# Design review: a helical minibinder against UspA

The starting design is a 71-residue minibinder that lays two helices across a mostly helical face of the universal stress protein UspA from Oleiagrimonas.

Target sequence: MIEQMNDLPAGAVGFTAHGEVTADDYENIIVPDLEAMFALRDKVRLLYHFADDFSGFETRAMWDDAKLGLRHFSGFERVAIVGDVGWIKATVPAISALLPGEFRSFDGSELAAARAWLLDGLGSD

Starting binder sequence: FERRNEEIERRVARITKNYQMAYESIDRNAPEGERERLIARAQRRFKRELKEAIEDYKEVEAEWEAEARRN

Here is the predicted structure of the unmutated complex.
Amino acid sequence: MIEQMNDLPAGAVGFTAHGEVTADDYENIIVPDLEAMFALRDKVRLLYHFADDFSGFETRAMWDDAKLGLRHFSGFERVAIVGDVGWIKATVPAISALLPGEFRSFDGSELAAARAWLLDGLGSD
Amino acid sequence: FERRNEEIERRVARITKNYQMAYESIDRNAPEGERERLIARAQRRFKRELKEAIEDYKEVEAEWEAEARRN
């Protein structure tokens, strides 16, 4: 299940994952929101928060995530991964080395710091 | 052409799932140095396989763009 964050400025999109994240979550919430932002901007900032009750991804959700990442290879200028999911946090160094943009992981207790880092300089002239 | 992109997209998902499984299979009770070494090995494999998939995806896109220009 994906809950959309409502308090981010233009240029940023945020989601909180609860329980199992499904293909329907990607196809009905994540993909439409990101594609709408990419229709207006070359670069997007993403906050992906994994709540304490997060339990995993449906296999088809992983395919949808891969599609988004490959289609928008250079479109993510900052991504904050927030939570305490070990294998996800351990993925971030490889992603950071291979994709343009800035990818950082934050502990679940650091959501405010992650938000501050993600939004720093957004909308500056 | 789209079929080739979809195959690479599925490959990335499989690489990510395999990495998750490898990470989660590491014994939590293993000596700290051993666990760190096993995690680092899984991370290196993930990075290598993901890099190859990204390179292949970019090559398919370049071929598609070249084909489109000829039309």
């Amino acid at each position: 299940m994906i809950e959309q964050m409502n308090d981010l400025p233009a240029g940023a999109v945020g989601f909180t994952a609860h329980g199992e994240v499904t293909a329907d979550d990607y196809e009905n919430i994540i993909v439409p929101d990101l594609e709408a932002m990419f229709a207006l901007r070359d670069k997007v900032r993403l906050l992906y928060h994994f709540a304490d009750d997060f339990s995993g991804f449906e296999t088809r959700a992983m395919w949808d995530d891969a599609k988004l990442g490959l289609r928008h290879f250079s479109g993510f200028e900052r991504v904050a991964i927030v939570g305490d999911v070990g294998w996800i946090k351990a993925t971030v160094p490889a992603i950071s080395a291979l994709l343009p943009g800035e990818f950082r992981s934050f502990d679940g207790s650091e959501l405010a710091a992650a938000r501050a880092w993600l939004l720093d300089g957004l909308g500056s002239d | 052409f789209e079929r080739r992109n979809e195959e690479i997209e599925r490959r990335v998902a499989r690489i990510t799932k395999n990495y998750q499984m490898a990470y989660e299979s590491i014994d939590r009770n293993a000596p700290e140095g051993e666990r760190e070494r096993l995690i680092a090995r899984a991370q290196r494999r993930f990075k290598r396989e993901l890099k190859e998939a990204i390179e292949d995806y970019k090559e398919v896109e370049a071929e598609w763009e070249a084909e489109a220009r000829r039309n």

Binder helix 1 covers the target from Met62 to Leu70 and from Gly86 to Thr91. Helix 2 follows target Ala90 through Leu98 and reaches Leu70 and the loop residue Phe73.

Every structure and binding effect described here is computed, not measured. Each mutant is built on the best design so far, called the reference, and all swaps are in the binder.

## 1. p.Glu9Tyr

Binder Glu9, on helix 1, rests against target Lys67 and Leu70. Compared with the reference, the tyrosine mutant shows essentially no change in predicted affinity. The ring keeps both neighbours and adds target Ala66, apparently to little benefit. Glu9 stays.

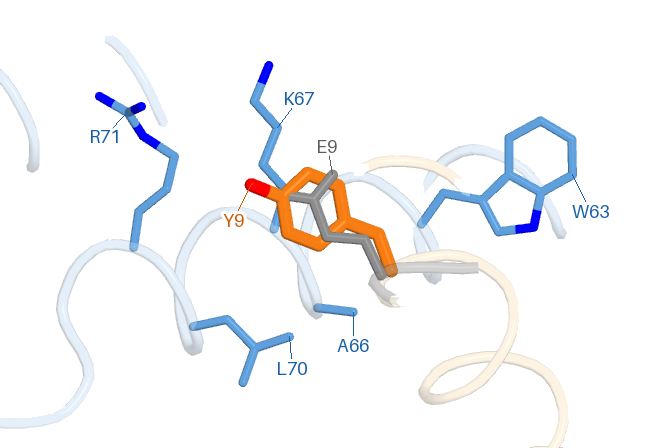
The p.Glu9Tyr swap, with the old side chain gray, the new one orange, and target Trp63, Ala66, Lys67, Leu70 and Arg71 blue. Throughout, dashed lines are the polar contacts of just the one model drawn; the text goes by what most predictions agree on, which may be fewer bonds.

## 2. p.Gln43Trp

Binder Gln43, on helix 2, hydrogen-bonds to the backbone of target Ala90. Tryptophan is predicted to make the binder far inferior to the reference. The mutant cannot be placed reliably and is dropped. Losing the amide's bond, fitting a bulky ring against the target helix, or both could be responsible.

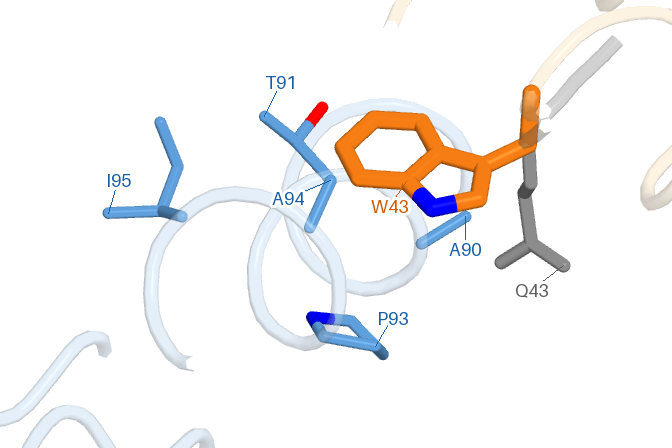
The p.Gln43Trp mutant laid onto the reference pose, beside target Ala90, Thr91, Pro93, Ala94 and Ile95.

## 3. p.Tyr23Gln/p.Tyr57Glu

Binder Tyr23 covers target Gly86, Trp87 and Ala90, while binder Tyr57 meets target Leu70. With both swaps, computed binding comes out much weaker, and no dependable arrangement emerges. Trading rings for polar side chains probably strips packing from both ends of the interface, though neither swap can be blamed alone. Both tyrosines stay.

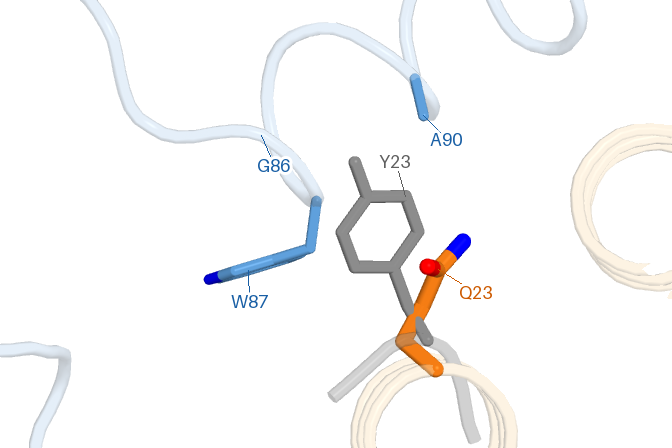
The p.Tyr23Gln swap overlaid on the reference pose, near target Gly86, Trp87 and Ala90.

## 4. p.Val12Gly/p.Gln20Met

Binder Val12 touches target Ala66 and Leu70, and binder Gln20 lies against target Trp87. This mutant is expected to grip the target far worse, and its position becomes uncertain. Glycine removes a nonpolar side chain and tends to destabilize helices, a plausible cause, but the methionine may contribute. Neither is kept.

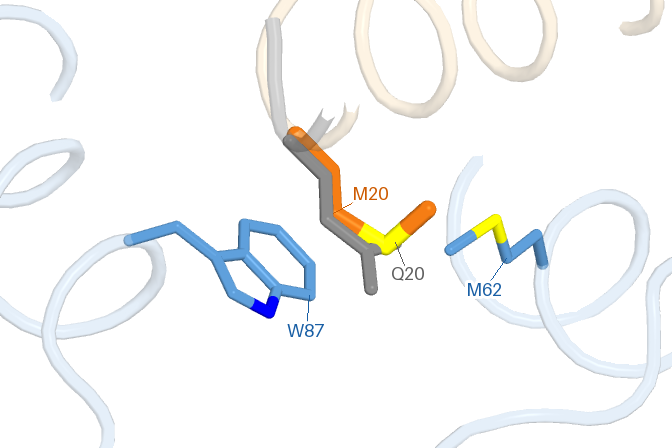
The p.Gln20Met swap with target Met62 and Trp87.

## 5. p.Tyr19Phe

Binder Tyr19, on helix 1, contacts target Ala90 and Thr91 and hydrogen-bonds to the Ala90 backbone. With phenylalanine installed, the design is predicted to prove a far superior binder. The ring loses the hydrogen bond, keeps both neighbours and also meets target Trp87. Burying the hydroxyl may have cost more in lost contact with water than its bond repaid. This mutant becomes the reference.

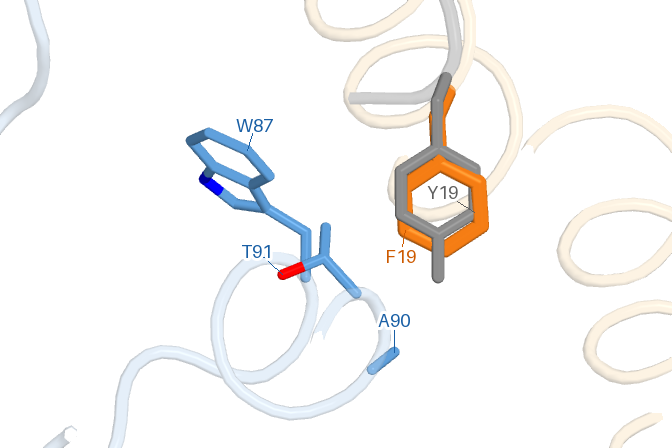
The p.Tyr19Phe swap with target Trp87, Ala90 and Thr91.

## 6. p.Arg10Lys

Binder Arg10, on helix 1, lies against target Trp63. Lysine leaves the modelled hold about as it was. It meets the same ring, suggesting that either long, positively charged side chain serves. Arg10 remains.

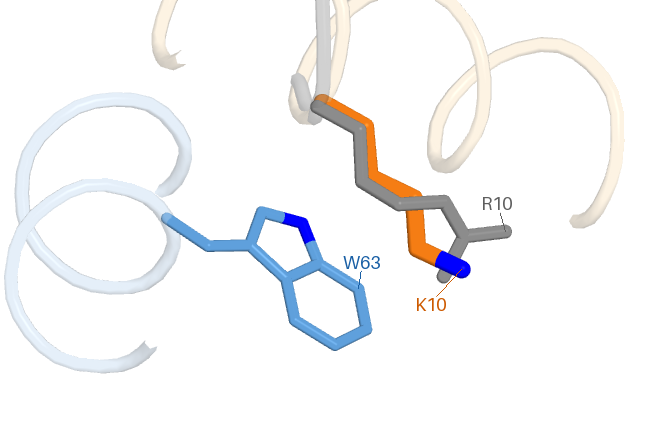
The p.Arg10Lys swap beside target Trp63.

## 7. p.Lys47Trp

Binder Lys47, on helix 2, touches target Ala94 and Leu98. The binder carrying tryptophan shows no appreciable change in predicted affinity. The indole has the same partners, so the lysine's hydrocarbon stem may already supply what this nonpolar patch can use. The reference stands.

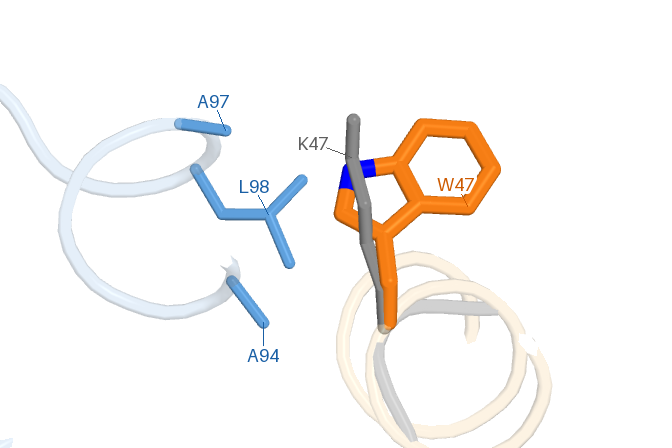
The p.Lys47Trp swap with target Ala94, Ala97 and Leu98.

## 8. p.Ile54Lys

Binder Ile54, on helix 2, sits against target Phe73 and Leu98. Lysine puts predicted binding on par with the reference. It exchanges that packing for a hydrogen bond to the backbone of target Leu98, while binder Lys47 picks up target Ala97. Gains and losses plausibly cancel, and Ile54 is retained.

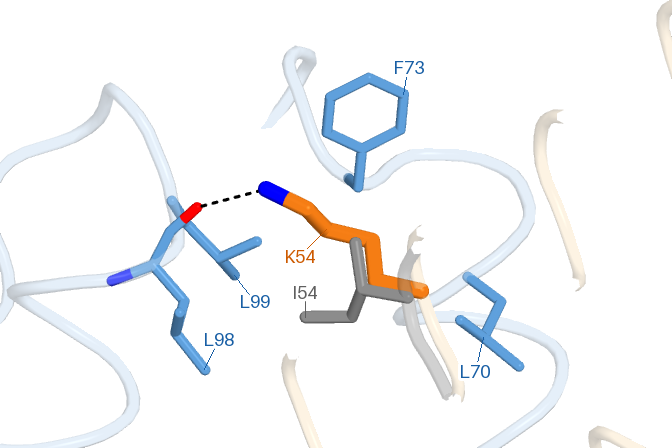
The p.Ile54Lys swap among target Leu70, Phe73, Leu98 and Leu99.

## 9. p.Phe19Val/p.Glu24Asp

Binder Phe19 contacts target Trp87, Ala90 and Thr91, whereas binder Glu24 only grazes that tryptophan. With these swaps, computed binding comes out weaker. Val19 loses target Ala90 and Asp24 remains marginal, although binder Gln43 and Phe46 gain packing against target Ala90 and Ile95, respectively. Valine probably fills the site less well, but both new residues are also poorer helix formers. The pair is discarded.

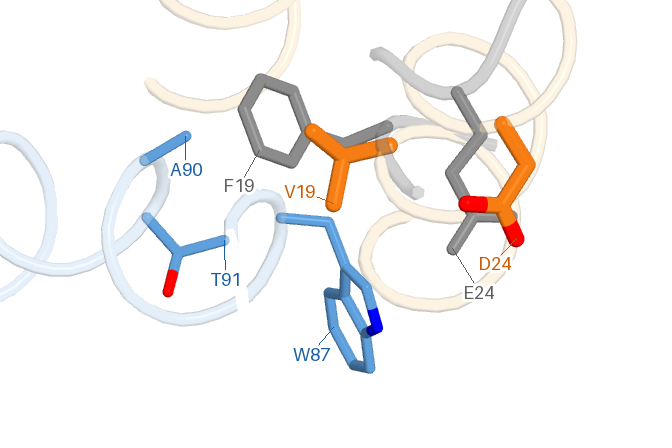
The p.Phe19Val/p.Glu24Asp swaps with target Trp87, Ala90 and Thr91.

## 10. p.Tyr23Leu/p.Lys47Tyr

Binder Tyr23 spans target Gly86, Trp87 and Ala90, and binder Lys47 meets target Ala94 and Leu98. This mutant is predicted to grip far worse, with no trustworthy placement, and is set aside. Position 47 has already accepted a large aromatic, so suspicion falls on losing the flat Tyr23 ring, although that swap is not tested alone.

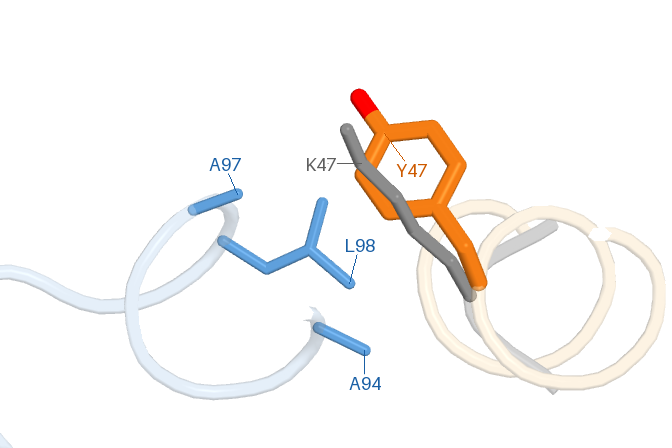
The p.Lys47Tyr swap with target Ala94, Ala97 and Leu98.

## 11. p.Glu9Val

Binder Glu9 still leans on target Lys67 and Leu70. With valine installed, the design is expected to be an equivalent binder. Valine keeps target Lys67 and trades Leu70 for Trp63 and Ala66, seemingly an even exchange. The swap is not carried forward.

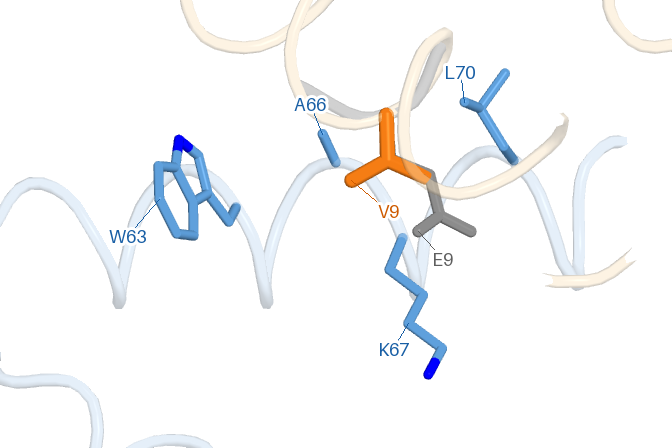
The p.Glu9Val swap with target Trp63, Ala66, Lys67 and Leu70.

## 12. p.Asn5Phe/p.Asp27Met

Binder Asn5 and Asp27, both on helix 1, make no lasting contact with the target. The two swaps leave the predicted hold tighter. Neither new side chain engages the target steadily, and binder Phe19 loses its contact with target Trp87, so the contacts do not explain the gain. Replacing two weak helix formers might stabilize helix 1. The pair enters the reference together, with neither credited separately.

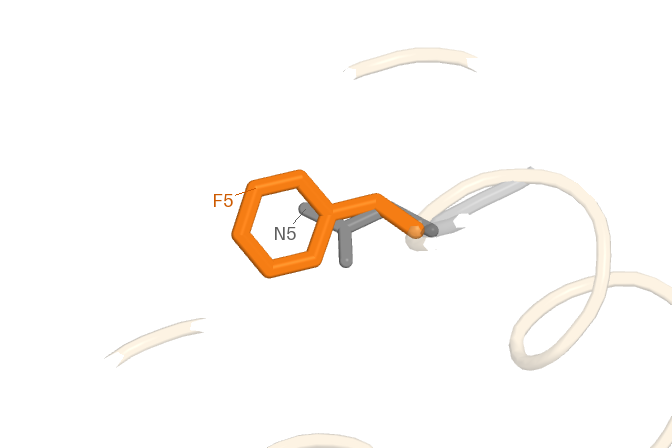
The p.Asn5Phe swap, with no target residue near enough to draw.

## 13. p.Thr16Ile

Binder Thr16, on helix 1, touches target Met62 and Trp87 in the reference. The isoleucine mutant shows about the same computed affinity. It retains only Trp87, and its greater hydrophobicity may offset the lost contact. Thr16 stays.

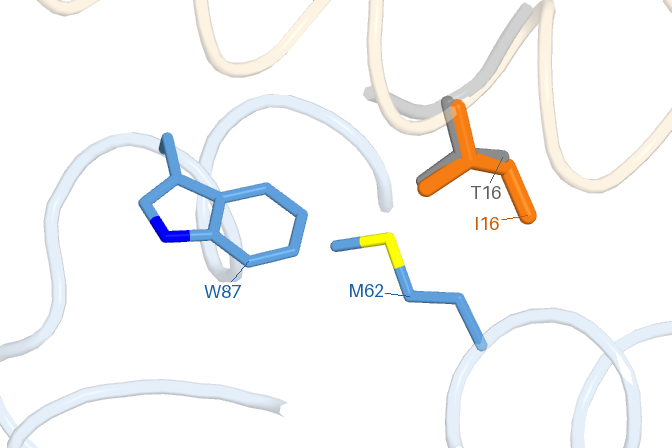
The p.Thr16Ile swap with target Met62 and Trp87.

## 14. p.Glu9Val

In the current reference, binder Glu9 forms a salt bridge with target Arg71 besides touching Lys67 and Leu70. Valine is predicted to leave the binder on par with that reference. It contacts target Trp63, Ala66 and Lys67, so either the bridge is worth little or the new packing compensates. Glu9 is kept.

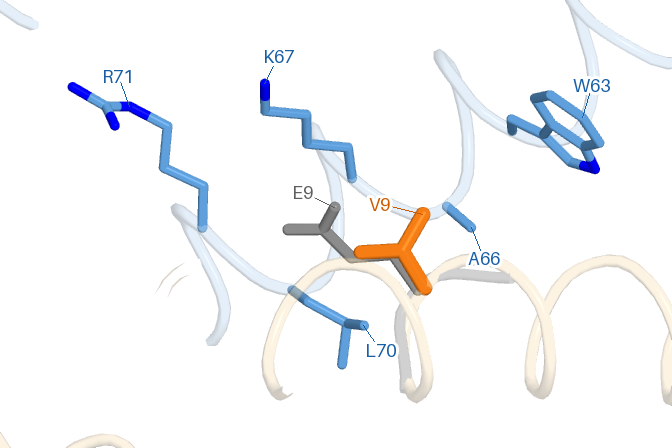
The p.Glu9Val swap with target Trp63, Ala66, Lys67, Leu70 and Arg71.

## 15. p.Glu24Gln/p.Glu55Asp

Binder Glu24 brushes target Trp87, and binder Glu55, on helix 2, has no regular target partner. With both swaps, modelled binding comes out about equal to the reference. The new residues remain peripheral, which probably explains the tolerance, and binder Glu9 loses its bridge to target Arg71 without evident cost. Neither swap is adopted.

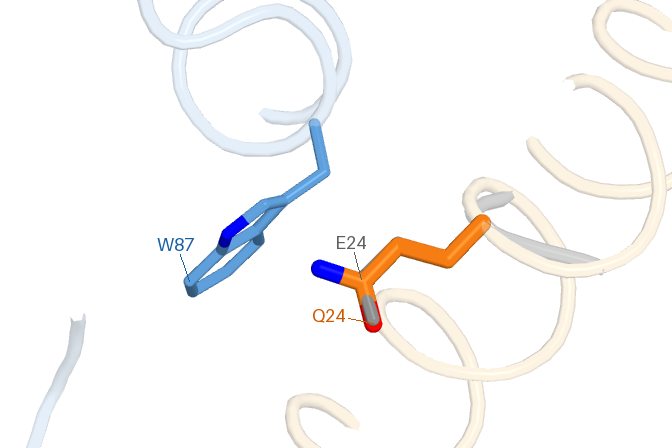
The p.Glu24Gln swap near target Trp87.

## 16. p.Glu9Trp/p.Arg10Met

Binder Glu9 engages target Lys67, Leu70 and Arg71, while binder Arg10 rests on target Trp63. This mutant is predicted to grip about as well as the reference. Trp9 touches only target Lys67, and Met10 preserves the Trp63 contact, suggesting that the two charges are dispensable. The reference is unchanged.

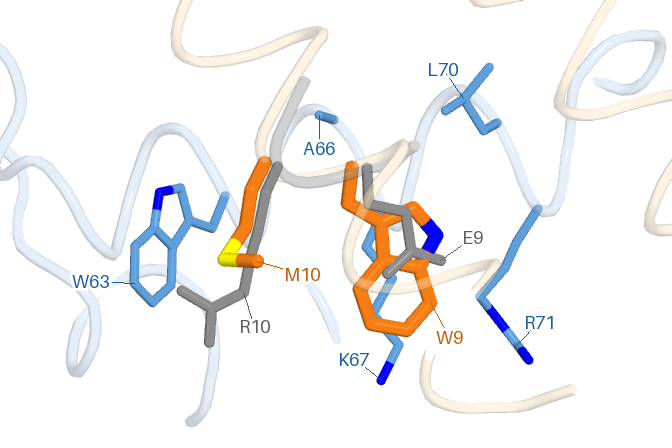
The p.Glu9Trp/p.Arg10Met swaps with target Trp63, Ala66, Lys67, Leu70 and Arg71.

## 17. p.Glu7Ala

Binder Glu7, on helix 1, has no persistent target contact. With alanine installed, the design is expected to prove an equivalent binder. Alanine also stays off the interface and suits a helix, so it probably disturbs little. Glu7 remains.

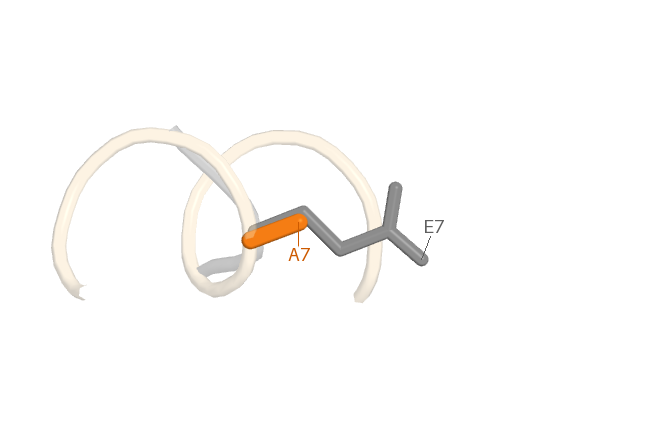
The p.Glu7Ala swap, with no target residue close enough to show.

## 18. p.Arg10Phe/p.Tyr57Phe

Binder Arg10 meets target Trp63, and binder Tyr57, on helix 2, meets target Leu70. The phenylalanines leave the computed hold much as it was. Both contacts survive, Phe57 also reaches target Arg71, and binder Glu2 forms a salt bridge with that arginine. Preserved packing seems to matter more than these additions. Neither swap is retained.

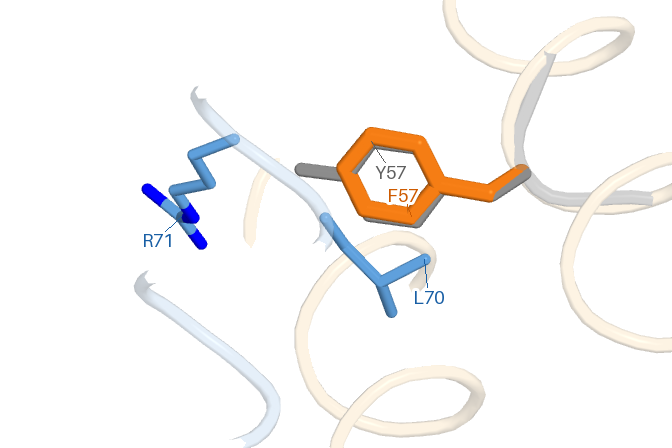
The p.Tyr57Phe swap with target Leu70 and Arg71.

## The best design and what the target wants

The best design is mutant 12, carrying p.Asn5Phe/p.Tyr19Phe/p.Asp27Met. It is predicted to bind far better than the start, with a confidently modelled interface.

Final binder sequence: FERRFEEIERRVARITKNFQMAYESIMRNAPEGERERLIARAQRRFKRELKEAIEDYKEVEAEWEAEARRN

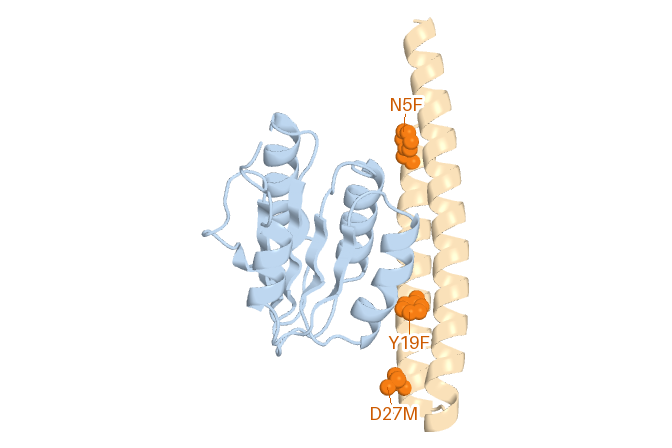
The whole final complex, with the target pale blue, the binder pale orange, and side chains that differ from the start as orange spheres.

The predictions favor aromatic packing against the target helix bearing Trp87, Ala90 and Thr91. The clearest preference is for phenylalanine over tyrosine at binder position 19. Nearby, they support keeping binder Gln43, with its backbone hydrogen bond, and Tyr23, although the case for Tyr23 rests on double mutants. Binder Ala13, Phe46 and Leu50 supply further nonpolar contact but are untested. Away from the interface, binder Phe5 and Met27 are favored as a pair, for uncertain reasons.

Other binder positions look more permissive. Position 9 accepts acidic, branched or aromatic residues, and position 10 accepts long or aromatic side chains that reach target Trp63. Isoleucine at 16, tryptophan at 47, lysine at 54 and, within a pair, phenylalanine at 57 bring no predicted gain or loss.

The predictions argue against tryptophan at binder position 43. On the less direct evidence of paired swaps, they also discourage glycine at 12, valine at 19, glutamate at 57 and removal of the ring at 23.